# A nanobody against an IrrE N-terminal-like protein

## The starting design

The starting design was a 124-residue nanobody (VHH) directed at an IrrE N-terminal-like domain-containing protein from Corynebacterium aquilae. All structures and outcomes here came from computational prediction, and none was measured in a laboratory.

Target sequence, possibly one domain of the protein: MAYSAGIRIIWHNGHARGYYDNERRVISLRNGMSDREARSTLAHELGHALHGDTPTPDPVLHARQERRANEFAARLLIDPAELAVAEAAYGADTFTLARELDVSPHLIDTFRATVRTR

Starting nanobody: EVQLVESGGGLVQPGGSLRLSCAASGRTFRPLAMGWYRQAPGKGRELVAGILRLGIPIGYADSVKGRFTISRDNAKNTLYLQMNSLRPEDTAVYYCAFSRGYLQPGTTAGVDYWGQGTLVTVSS

Structure prediction before any mutation:
């Protein structure tokens, strides 16, 4: 059985692109982002929400949480078959592939890194 | 563009079960979120259950928790709602919804495509 998430989306102004507040079960996204940026940020924050992540001062745990959230976002937004077709058609350039798949460029890099280590 | 077609509605007695299906056809569209809404007479559309791409449920309306299960078959590009222990207050037209964004209670603002609806009637 998957989770009964109950996550609400709100919008904020300020510096951070997004954050997840586990106590309130809320994801907040910064106003003014492009649709692509907002979708990619939402996917990342959903990765935190799935695992109940909370802020930590421990840099090792923080990095682990961020890596896991990025890997989740990449898996959510990138279909391996669609990426393979895009690579065959347009080459390996990260920014070109990000445009074609309509995701933030760092998620292309994240996806490729997980494939390389597996 | 994308056409969503619901099926599986009908008349059922209280305590019974139904399984709703929603098939997508037309242009390729890969939603981030999918869901079921329902509309009872004289009311607006209410989010009943939502699910993310990859099959992770977003959530359920409080009135259906533990009785309804949303699921997806990626191979068939089909969304399901298993409805158990049905009650007369579940009587409504049920709509499939696809979204590029997120679905949340209290609004339909996130929905990009709607199905035509399937009637569920729960009555003795």
């Amino acid at each position: 059985m998957a989770y009964s998430a109950g996550i609400r989306i709100i919008w904020h102004n300020g510096h951070a692109r997004g954050y997840y507040d586990n106590e309130r079960r809320v994801i907040s996204l910064r106003n003014g982002m492009s649709d692509r940026e907002a979708r990619s940020t939402l996917a990342h924050e959903l990765g935190h929400a799935l695992h109940g992540d909370t802020p930590t001062p421990d840099p090792v745990l923080h990095a682990r949480q961020e890596r896991r959230a990025n890997e989740f976002a990449a898996r959510l937004l990138i279909d391996p078959a669609e990426l393979a077709v895009a690579e065959a058609a347009y080459g390996a350039d990260t920014f070109t592939l990000a445009r074609e798949l309509d995701v933030s460029p760092h998620l292309i890099d994240t996806f490729r890194a997980t494939v390389r280590t597996r | 563009e994308v056409q969503l077609v619901e099926s599986g509605g009908g008349l059922v007695q209280p305590g019974g079960s139904l399984r709703l299906s929603c098939a997508a056809s037309g242009r390729t569209f890969r939603p981030l979120a999918m869901g079921w809404y329902r509309q009872a007479p004289g009311k607006g559309r209410e989010l009943v259950a939502g699910i993310l791409r990859l099959g992770i449920p977003i959530g359920y309306a409080d009135s259906v928790k533990g009785r309804f299960t949303i699921s997806r078959d990626n191979a068939k590009n089909t969304l399901y709602l298993q409805m158990n222990s049905l009650r007369p207050e579940d009587t409504a037209v049920y709509y499939c919804a696809f979204s590029r964004g997120y679905l949340q209670p209290g609004t339909t603002a996130g929905v990009d495509y709607w199905g035509q609806g399937t009637l569920v009637t729960v009555s003795s």

Residues are numbered sequentially along each chain, without an antibody numbering scheme.

All three binding loops met the target. In CDR1, R30 lay against target D79 and formed a salt bridge with E82, while L32 rested on target L76 and L77. In CDR2, L52, L54 and I56 covered a largely nonpolar helical surface comprising target L46, L50, F72, R75 and L76, and R53 hydrogen-bonded to the L76 backbone. In CDR3, Y102 and Q104 made hydrogen bonds to the backbone of target I7 and I9, respectively.

## Variant 1: L32W

When L32W was applied in CDR1, predicted binding weakened sharply. The leucine had nestled against target L76 and L77, but with tryptophan no reliable binding arrangement emerged. The rigid indole ring was probably too large for the space. The starting design remained the current lead.

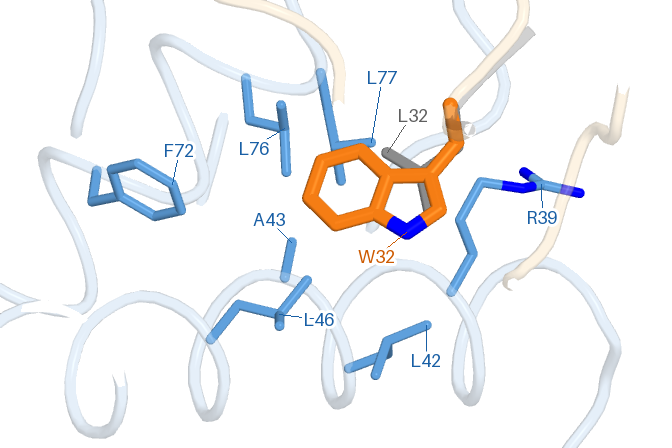
L32W laid onto the earlier pose near target L42, L46, L76 and L77, with the old side chain gray, the new one orange and target residues blue. Here and below, any dashes link polar atoms that lie close in one sampled model; the text goes by what most predictions agree on, which may be fewer bonds.

## Variant 2: G59R and Y102T

Following G59R in CDR2 and Y102T in CDR3, the binder was predicted to bind far more weakly. Binder G59 had only grazed target A5 and G6, whereas Y102 had lain against target I7 and I9 and bonded to the I7 backbone. The variant could not be placed with confidence. Threonine lacks tyrosine's reach, but the added arginine could also have contributed. Both mutations were dropped.

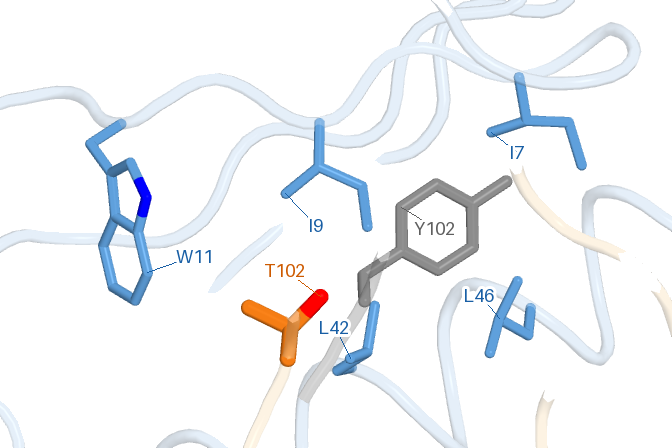
Y102T with target I7, I9, W11, L42 and L46.

## Variant 3: G106D

Modeled next was G106D in CDR3, which appeared to leave binding about the same. Neither residue kept steady contact with the target, so the new charge presumably had little to attract or repel there. The current lead was unchanged.

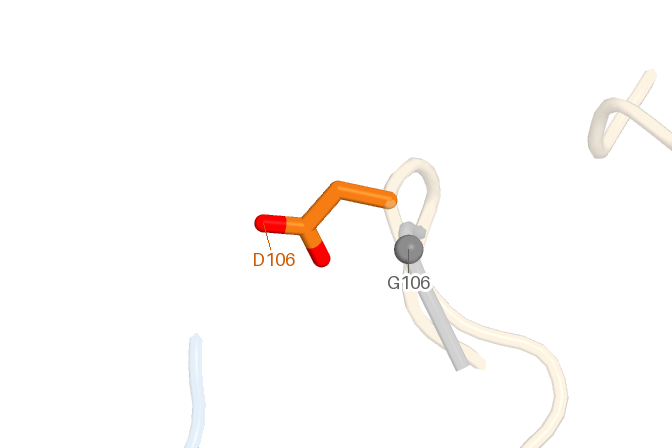
G106D, with no target residue close enough to be drawn.

## Variant 4: L52E

Introducing L52E in CDR2 brought a steep decline in predicted binding. The leucine had sat against target L46, and the glutamate variant found no dependable pose. Burying a carboxylate on a nonpolar surface strips away its water without supplying a partner, a likely source of the loss. The leucine stayed.

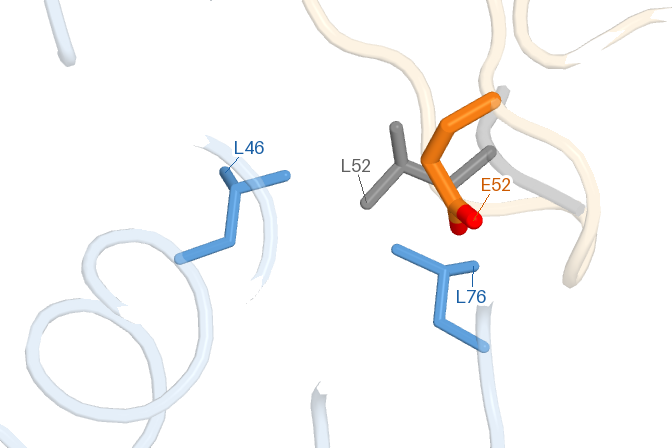
L52E beside target L46 and L76.

## Variant 5: I56T and P57R

When I56T and P57R were applied in CDR2, the modeled interaction became much weaker. Binder I56 had covered target L50 and F72, while P57 had brushed target A2 and Y3. Afterward the binder's position was uncertain. Threonine offered less nonpolar surface, and arginine replaced a backbone-restraining ring with a long, charged chain. Either could have been responsible, and neither was kept.

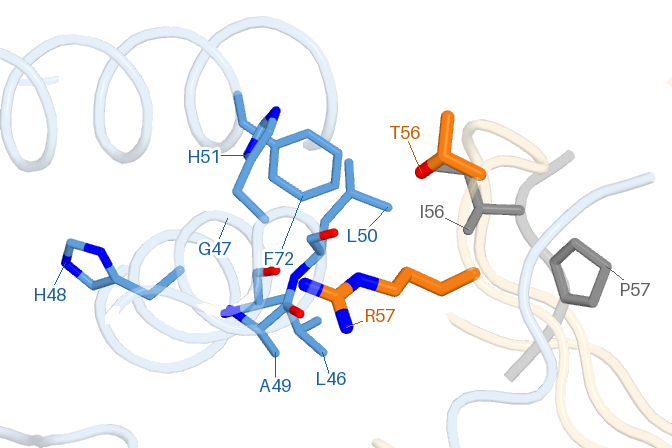
I56T and P57R laid onto the earlier pose, near target L46, L50, H51 and F72.

## Variant 6: R30H and R100D

Following R30H in CDR1 and R100D in CDR3, the binder was expected to bind more weakly. The shorter, mostly neutral histidine lost R30's contacts with target D79 and E82. Binder D100 gained a salt bridge with target R39, which R100 had scarcely touched, but binder R53 now also lay near R39, pairing like charges. The new bridge apparently did not offset the other changes, and the pair was discarded.

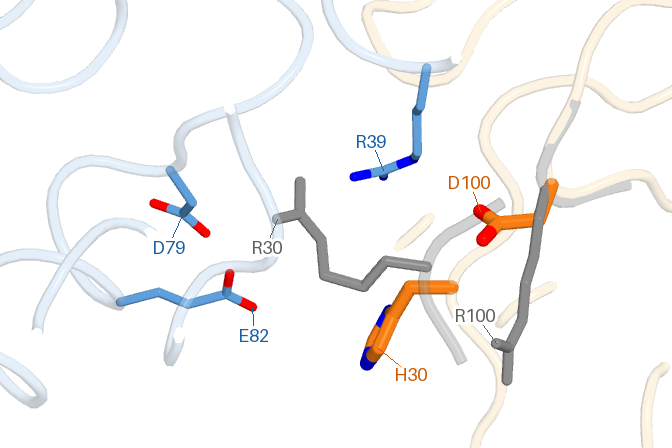
R30H and R100D with target R39, D79 and E82.

## Variant 7: L54V

The next model carried L54V in CDR2, which appeared to impair binding. Leucine had contacted target R75 and L76, whereas valine contacted F72 and L76. Binder R30 also exchanged its salt bridge to target E82 for a hydrogen bond to the L77 backbone. The shorter side chain may have seated the loop less well, and it was not adopted.

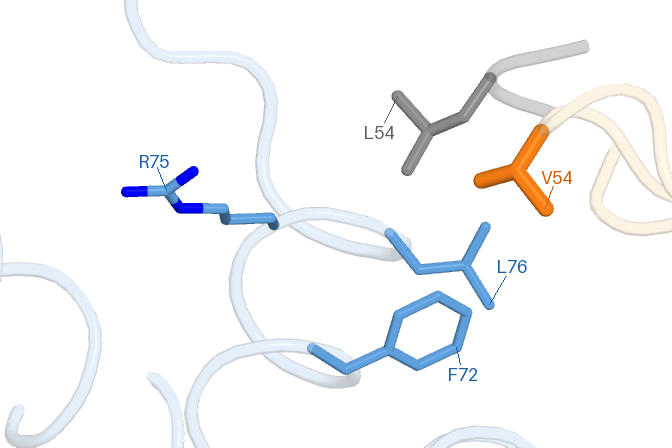
L54V against target F72, R75 and L76.

## Variant 8: R100N

Introducing R100N in CDR3 produced essentially no shift in predicted binding. Like arginine, asparagine made only glancing contact with target R39. Binder R30 lost its salt bridge with target E82 at no evident cost, suggesting that the bridge was dispensable. The current lead stood.

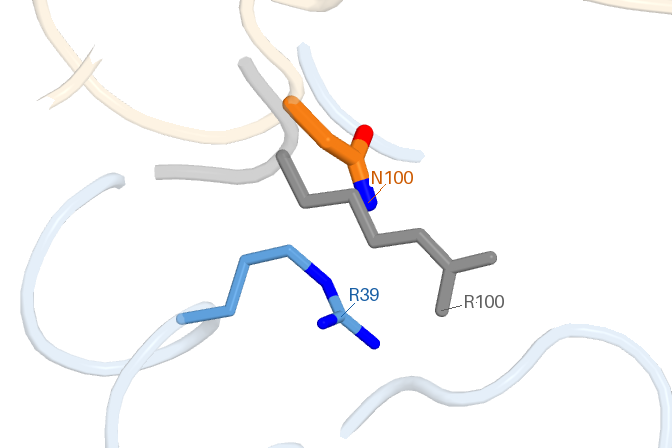
R100N near target R39.

## Variant 9: Y102N

When Y102N was applied in CDR3, computed binding fell drastically. Tyrosine had combined packing on target I7 and I9 with a hydrogen bond to the I7 backbone, and asparagine left no credible pose. This single mutation suggested that a small polar group could not replace the aromatic side chain, consistent with the earlier variant containing Y102T. Tyrosine was retained.

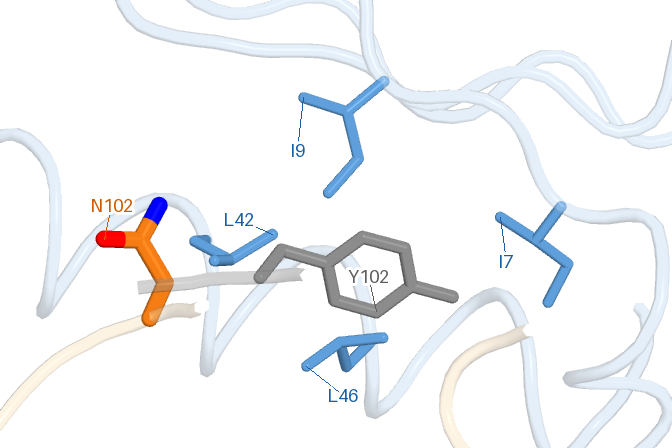
Y102N with target I7, I9, L42 and L46.

## Variant 10: I58Q

Following I58Q in CDR2, the binder was predicted to hold the target more weakly. Isoleucine had skimmed target S4, A5 and G6, and glutamine skimmed Y3 and A5. Such light contacts explained little, although binder Q104 also lost its hydrogen bond to the target I9 backbone, hinting at an indirect effect. The mutation was set aside.

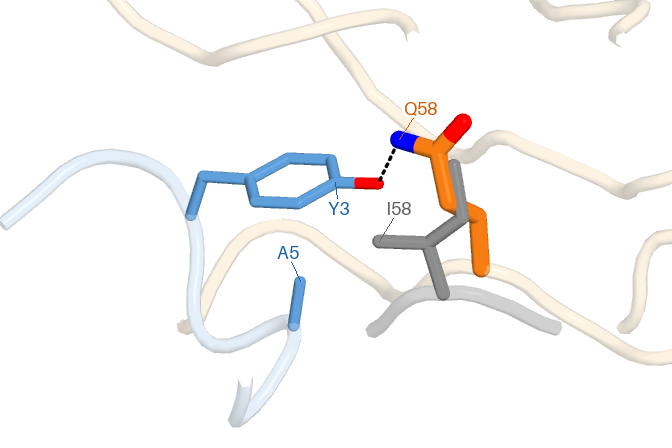
I58Q near target Y3 and A5.

## Variant 11: P57V and Q104E

Modeled together, P57V in CDR2 and Q104E in CDR3 appeared to leave binding roughly unaffected, although the pose shifted. Valine settled against target S4 and L50, where proline had made only faint contact with A2 and Y3. Glutamate, whose side chain cannot donate a hydrogen bond as glutamine's can, lost the bond and packing with target I9 and merely grazed A2.

Binder L52 gained contact with target Y3 and L76, and binder L54 with target F72. Meanwhile binder Y102 left target I9, and the R30 salt bridge disappeared. Gains and losses may have canceled, and the current lead was kept.

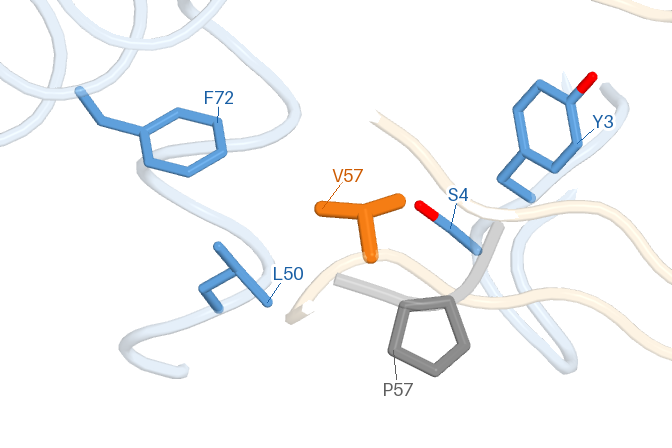
P57V with target Y3, S4, L50 and F72, the old binder laid onto the new pose.

## Variant 12: G59Y

Introducing G59Y in CDR2 improved predicted binding. Tyrosine only brushed target S4, much as glycine had brushed A5 and G6, so direct packing did not explain the gain. Elsewhere, binder R53 added a hydrogen bond to the target R75 backbone and L54 reached target F72, while R30 left target D79. Replacing a flexible glycine may have steadied CDR2. This variant became the current lead.

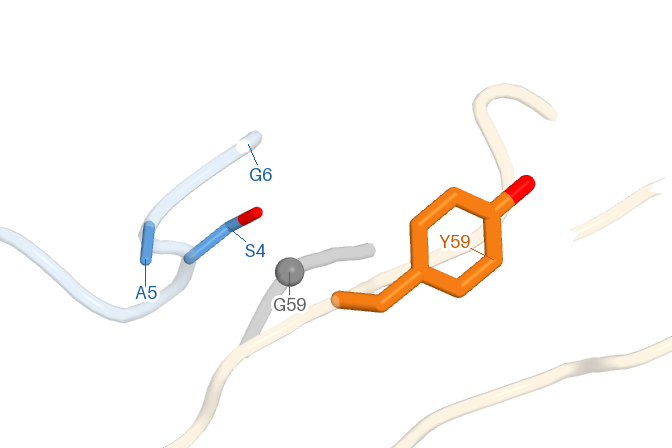
G59Y near target S4, A5 and G6.

## Variant 13: L54M

When L54M was applied to the new lead, predicted binding weakened. Methionine touched the same target residues as leucine: F72, R75 and L76. However, binder R100 lost a salt bridge that the lead made with target D102, and binder Y102 lost contact with target L42. Taken with L54V, this suggested that leucine's particular length and branching suited the site, so it stayed.

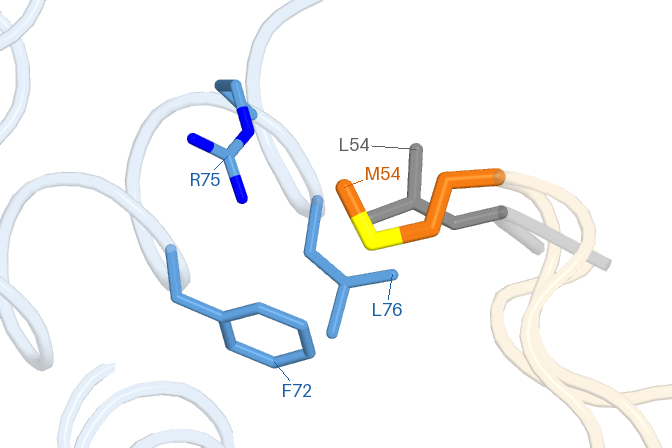
L54M against target F72, R75 and L76.

## Variant 14: L32I

Following L32I in CDR1, the binder was predicted to bind more strongly. Both residues contacted target R39, L76 and L77, and the variant even lost packing between binder L52 and target L46 and between binder Y102 and target L42. The contacts therefore did not explain the improvement. Isoleucine may have fitted better while avoiding tryptophan's bulk. L32I joined G59Y in the current lead.

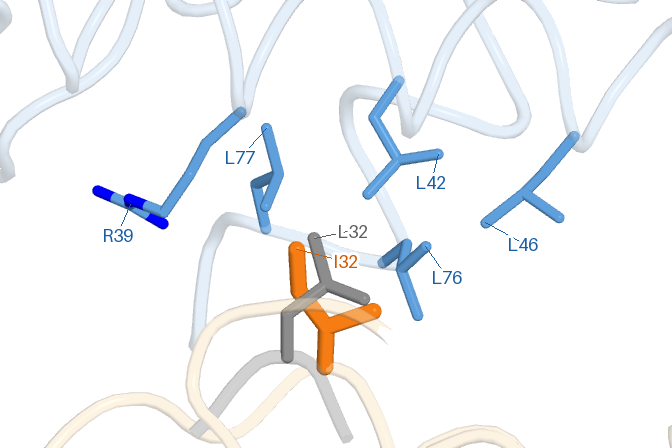
L32I among target R39, L42, L46, L76 and L77.

## Variant 15: G101F and G106D

This model combined G101F and G106D in CDR3, and the pair appeared to enhance binding. Binder G101 had hardly reached target L42, whereas phenylalanine packed among target W11, L29, A38, R39 and L42. Binder Y102 regained target L42, while R100 stopped packing on target R39.

Binder D106 again made no steady contact. Since G106D alone had been neutral in the starting design, the likelier cause was the phenyl ring filling a mostly nonpolar pocket. Both mutations were carried forward.

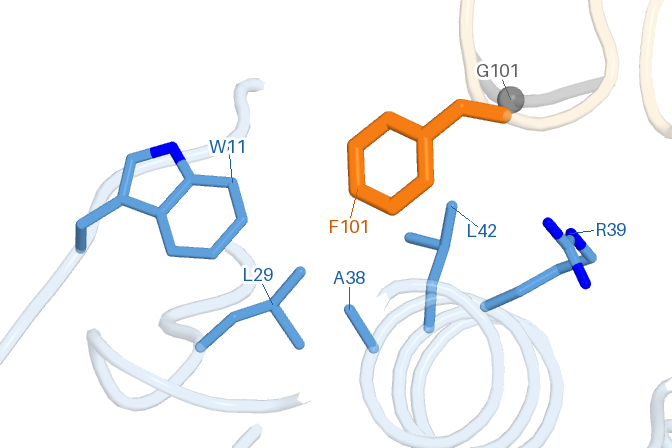
G101F among target W11, L29, A38, R39 and L42.

## The final design

The best design carried L32I, G59Y, G101F and G106D. It was predicted to bind far better than the starting design, with a confidently modeled interface.

Final nanobody: EVQLVESGGGLVQPGGSLRLSCAASGRTFRPIAMGWYRQAPGKGRELVAGILRLGIPIYYADSVKGRFTISRDNAKNTLYLQMNSLRPEDTAVYYCAFSRFYLQPDTTAGVDYWGQGTLVTVSS

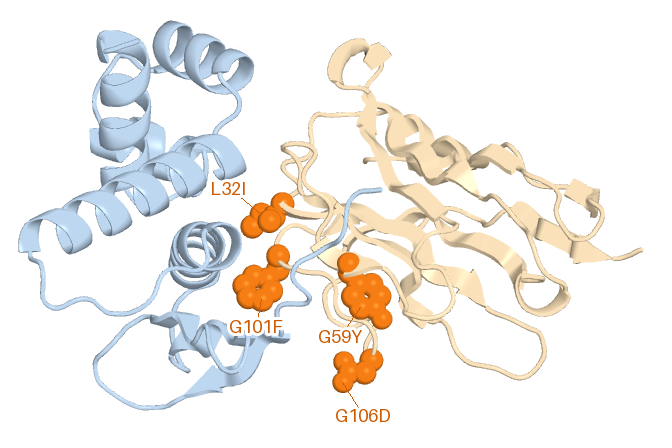
The whole final complex, with the target pale blue, the binder pale orange and side chains that differ from the start as orange spheres.

## What this target wants from a binder

The predictions favored closely fitted nonpolar side chains on the target's helices. At binder position 32, against target L76 and L77, isoleucine did best. Leucine suited binder position 54, and L52 and I56 completed the cover over target F72 and L50. In CDR3, the models favored aromatic residues: F101 in the pocket by target W11 and L29, and Y102 over target I9, L42 and L46.

Polar contacts accompanied this core in the final model. Binder R53 bonded to the backbone of target R75, L76 and I78, and binder Q104 to that of target I9. The backbones of binder I58 and Y59 bonded to target S4. Salt bridges seemed less decisive, and binder positions 100 and 106 each tolerated a substitution.

The predictions argued against great bulk at binder position 32, negative charge at 52, a shorter or unbranched chain at 54, glutamine at 58 and small polar residues at 102.